# Reading a nanobody interface on glycerol-3-phosphate acyltransferase

The surface covered by this nanobody is mostly helical, with adjoining loops, and mixes exposed hydrophobic side chains with many charged ones. It belongs to a gammaproteobacterial glycerol-3-phosphate acyltransferase, possibly a single domain of it.

Target sequence: MQTDRFIAHVYEDCPQLAPDVVHQCTLIALDSLCEQLPKDQTARMAEQLPDEISDAIRAGGERSDTSYVPISLDDFYGKVEFRTELPSRDTRQLVASVIRTLDKALSDGEAEAVALDLPSELDRLLH

Starting nanobody: QVQLVESGGGLAKPGGSLRLSCVATGTLLGIDFMGWYRQAPGKDRELVAEISKSGKTYYADSVKGRFTISRDDAKNAVYLQMSDLKSEDTAVYYCNILDIPKPGGIYRFRNYWGQGTRVTVSS

Residues are numbered sequentially along each chain, not by an antibody scheme. All structures and binding effects here are model predictions, and experiments might show otherwise. Each trial makes one substitution in the incumbent, the best nanobody so far.

## Trial 1: F109D

What happens when F109D puts an acid in place of a CDR3 aromatic ring?

Prediction: Binding is greatly reduced. F109 rests against target L27, I28, D31, A56 and A59, and its backbone hydrogen-bonds to target D55. The variant has no reliable pose. Aspartate probably fails to cover this largely hydrophobic patch, and it brings negative charge toward two target acids.

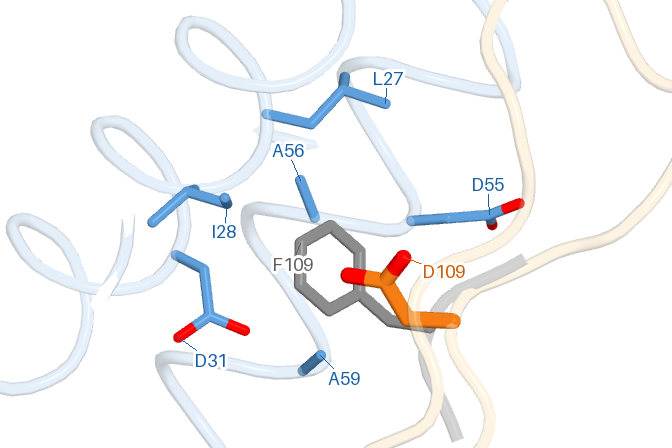
F109D with the old side chain in gray, the new one in orange, and target L27, I28, D31, D55, A56 and A59 in blue. The close-ups each come from a single predicted structure, whose polar contacts are dashed; the text follows the consensus of the predictions, so the two can differ.

## Trial 2: N111E

How does N111E, further along CDR3, fare?

Prediction: Binding is sharply reduced. N111 hydrogen-bonds to target E62, R63 and the backbone of A59, and also packs against R63. The variant cannot be placed with confidence. An amide both donates and accepts hydrogen bonds, whereas a carboxylate only accepts them and may repel target E62.

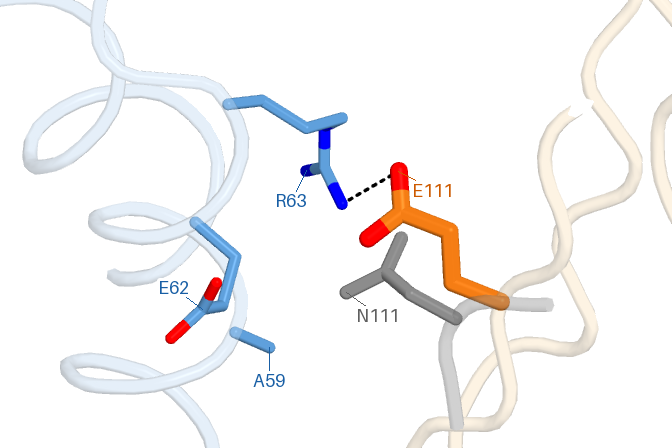
N111E beside target A59, E62 and R63.

## Trial 3: I100K

Can CDR3 take a positive charge through I100K?

Prediction: Binding is strongly reduced. I100 only grazes target Q24 and I28, yet the lysine variant has no dependable pose. Such light contact hardly explains the loss; perhaps isoleucine supports the loop's shape, or a charge is unwelcome near target I28.

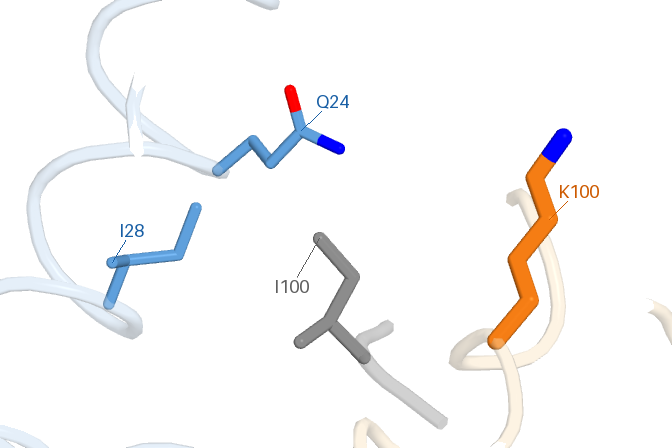
I100K laid onto the earlier design's pose, with target Q24 and I28.

## Trial 4: N111D

What about N111D, which keeps the size of this CDR3 side chain?

Prediction: Binding is reduced, though less than with glutamate. Again no trustworthy pose emerges to replace the asparagine's bonds to target A59, E62 and R63. Since acids of both lengths do worse, the likely problem is the added charge or the missing hydrogen-bond donor.

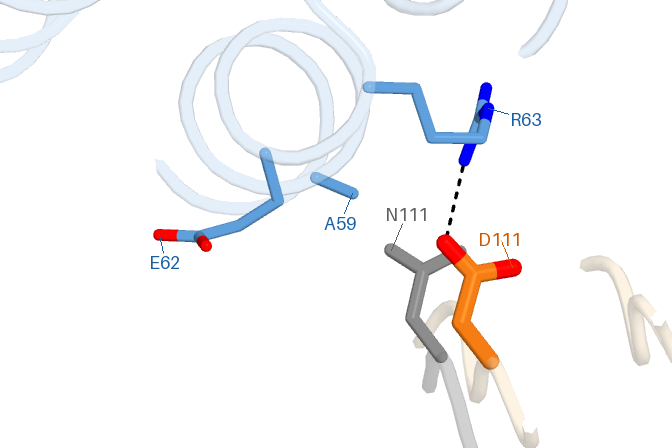
N111D with target A59, E62 and R63.

## Trial 5: K56L

Does K56L, which removes a charge from CDR2, make a difference?

Prediction: Binding is essentially unchanged, so K56 stays. Lysine and leucine both lie against target F82, suggesting that an aliphatic chain is enough for this contact and the charge adds little.

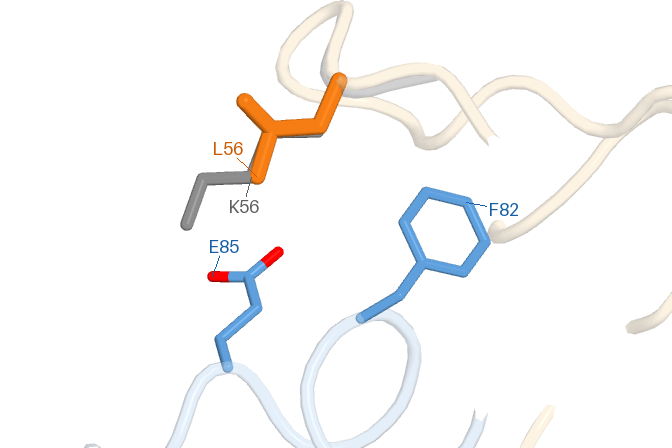
K56L near target F82 and E85.

## Trial 6: K56F

And if K56F places a ring at that position?

Prediction: Binding is reduced. Phenylalanine still meets target F82, and binder E46 no longer sits near the like-charged target D65, so the contacts do not explain the decline. A rigid ring may fit less well than either aliphatic chain.

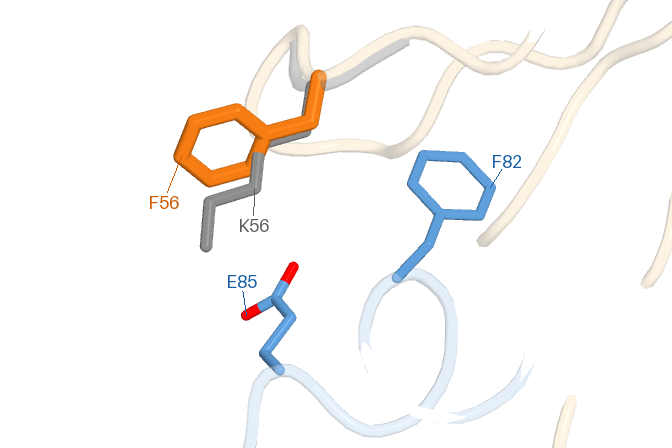
K56F alongside target F82 and E85.

## Trial 7: I106T

What follows from I106T, a smaller, more polar residue in CDR3?

Prediction: Binding is improved, and T106 enters the incumbent. Neither residue touches the target consistently, so contacts offer no explanation. An indirect effect on the loop's conformation or solvent exposure is possible.

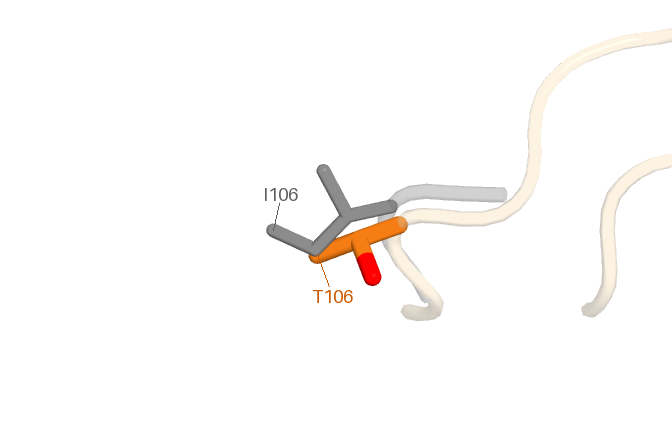
I106T, with no target residue close enough to be drawn.

## Trial 8: Y58M

How does the design respond to Y58M in CDR2?

Prediction: Binding is improved, and M58 is carried forward with T106. Methionine packs against target K79 and F82, just as tyrosine does. With the partners the same, one inference is that a flexible hydrophobic chain fits them more comfortably.

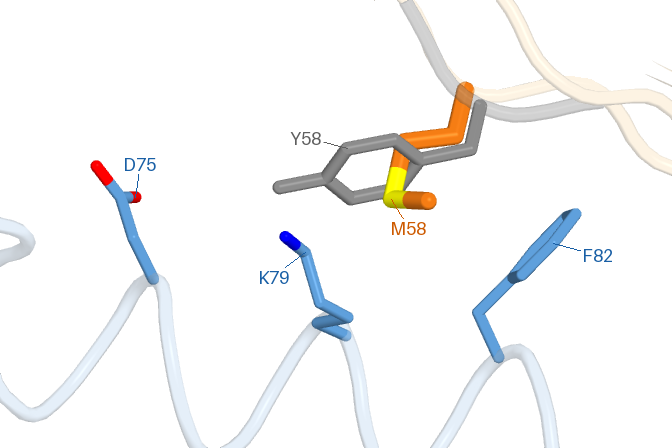
Y58M with target D75, K79 and F82.

## Trial 9: S52Y

What does S52Y do by enlarging a CDR2 side chain?

Prediction: Binding is severely reduced. Binder S52 sits against target F82, while the tyrosine variant has no reliable pose. The ring probably needs more room than this part of the interface offers.

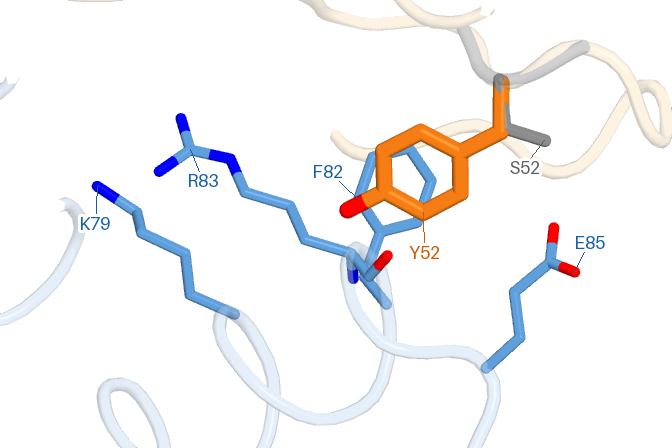
S52Y laid onto the earlier design's pose, with target K79, F82, R83 and E85.

## Trial 10: S54D

Nearby in CDR2, what is the effect of S54D?

Prediction: Binding is reduced. In the incumbent, S54 hydrogen-bonds to target E85. Aspartate loses that bond and sets one negative charge beside another, which plausibly accounts for the cost.

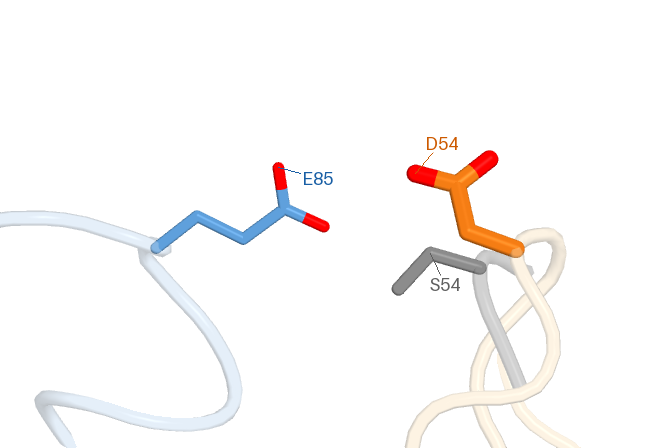
S54D next to target E85.

## Trial 11: T106S

Does it matter if T106S trims a methyl group from CDR3?

Prediction: Binding is about unchanged, and the incumbent keeps T106. Serine, like threonine, has no lasting contact with the target. Either small hydroxyl-bearing residue appears to suit the loop.

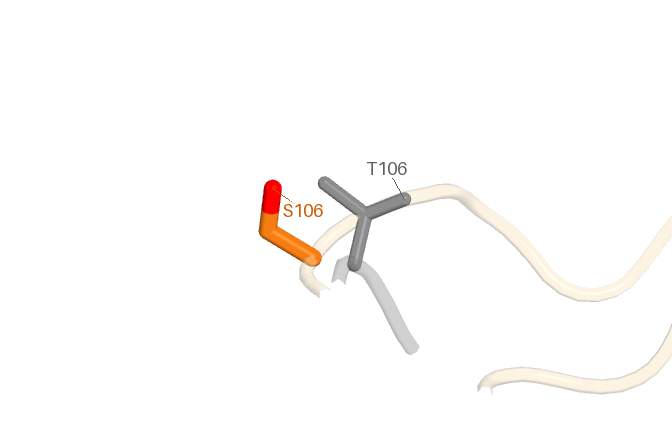
T106S, with no target residue near enough to show.

## Trial 12: E50S

What comes of E50S, which takes an acid out of CDR2?

Prediction: Binding is greatly reduced. Serine retains the contact with target F82 but loses glutamate's salt bridge to target R83. Binder D44 also stops packing against target S67. The lost charge pair is the likeliest cause.

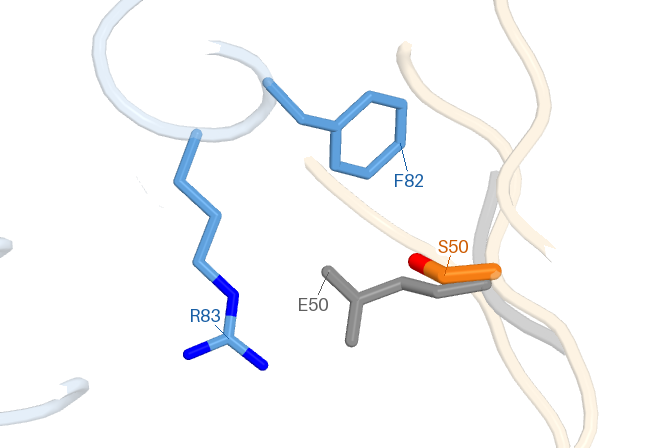
E50S facing target F82 and R83.

## Trial 13: S52T

How does CDR2 respond to the extra methyl group of S52T?

Prediction: Binding is effectively unchanged, so S52 remains. Threonine keeps the contact with target F82 and adds a hydrogen bond to target E85. Elsewhere, binder I100 gains packing on target Q24, and binder F109 on target D55.

However, binder F33 leaves target F82, binder K43 leaves target Y68, and binder E46 is no longer close to target D65. These shifts may cancel out: a new hydrogen bond does not guarantee a better design.

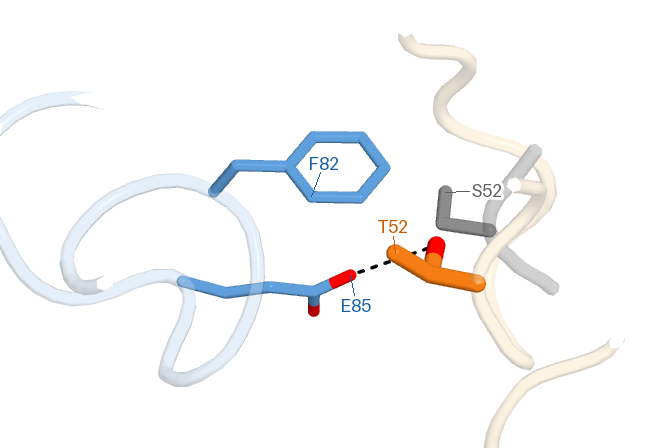
S52T with target F82 and E85.

## Trial 14: Y107I

What happens when Y107I swaps a CDR3 ring for a branched aliphatic chain?

Prediction: Binding is improved, and I107 joins T106 and M58 in the incumbent. Tyrosine packs against target H23 and E52, whereas isoleucine makes no persistent target contact. Binder I100 now packs on target Q24 and binder F109 on target D55, while binder S52 loses its contact with target F82.

Removing the ring may let CDR3 settle better. Yet the same two gains appear with S52T without a net benefit, so this explanation is tentative.

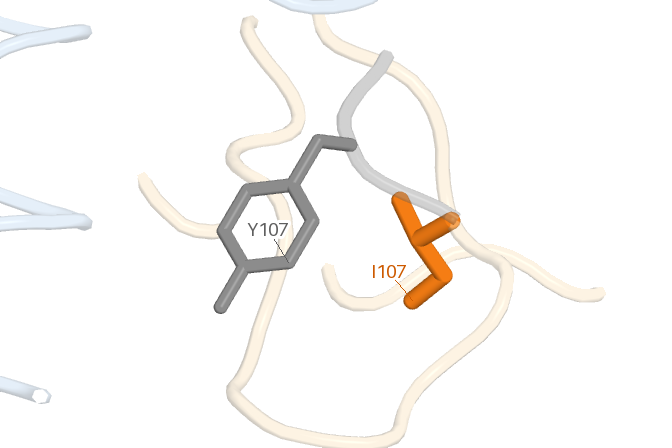
Y107I with the old binder laid onto the new pose and no target residue close enough to be drawn.

## Trial 15: R108T

What does R108T do at the neighboring CDR3 position?

Prediction: Binding is sharply reduced. R108 forms a salt bridge with target D55, which threonine merely brushes. Binder L98 also loses its packing on target R63, and binder I100 on target Q24. Binder D44 is no longer near the like-charged target D65, but that evidently does not compensate. The salt bridge may help hold the whole loop in place.

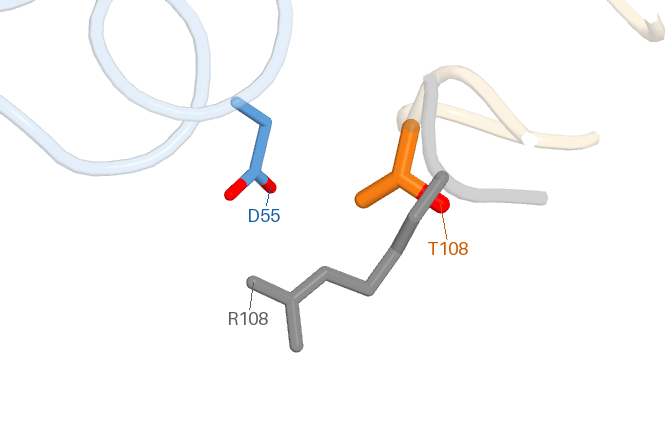
R108T near target D55.

## What the target wants from a binder

The best design is the one from trial 14, carrying Y58M, I106T and Y107I. Its predicted binding is greatly improved over the start, and its interface is modelled with confidence.

Final nanobody: QVQLVESGGGLAKPGGSLRLSCVATGTLLGIDFMGWYRQAPGKDRELVAEISKSGKTMYADSVKGRFTISRDDAKNAVYLQMSDLKSEDTAVYYCNILDIPKPGGTIRFRNYWGQGTRVTVSS

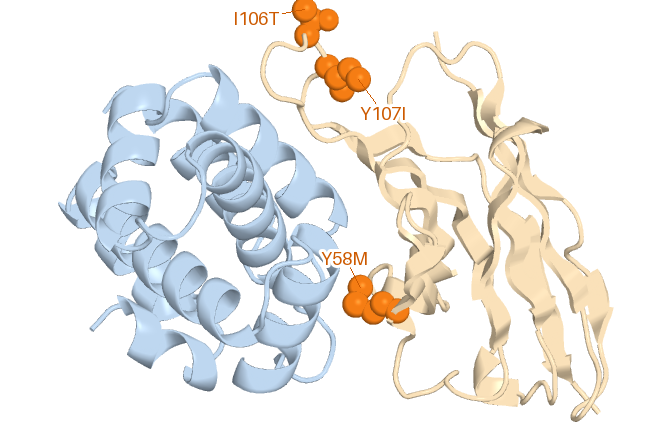
The whole final complex, with the target in pale blue, the binder in pale orange and the side chains that differ from the start as orange spheres.

In CDR3, the predictions favor a large hydrophobic side chain, F109, over target L27, I28, A56 and A59, with I100 against target Q24 and I28. They favor a neutral amide, N111, beside target A59, E62 and R63, and a positive R108 opposite target D55. Away from direct contact, threonine or serine suits binder position 106, and isoleucine is preferred to tyrosine at 107.

In CDR2, they favor a negative E50 opposite target R83 and a hydrogen-bond donor, S54, for target E85. Around target F82, the binder does best with a small residue at 52, lysine or leucine at 56, and methionine at 58. Binder F33, Y37, K43, D44, L98 and W113 also contact the target, but their preferences are untested.

The changes to avoid, by these predictions, are acids at binder positions 54, 109 and 111, lysine at 100, aromatic rings at 52 and 56, and the loss of either salt bridge.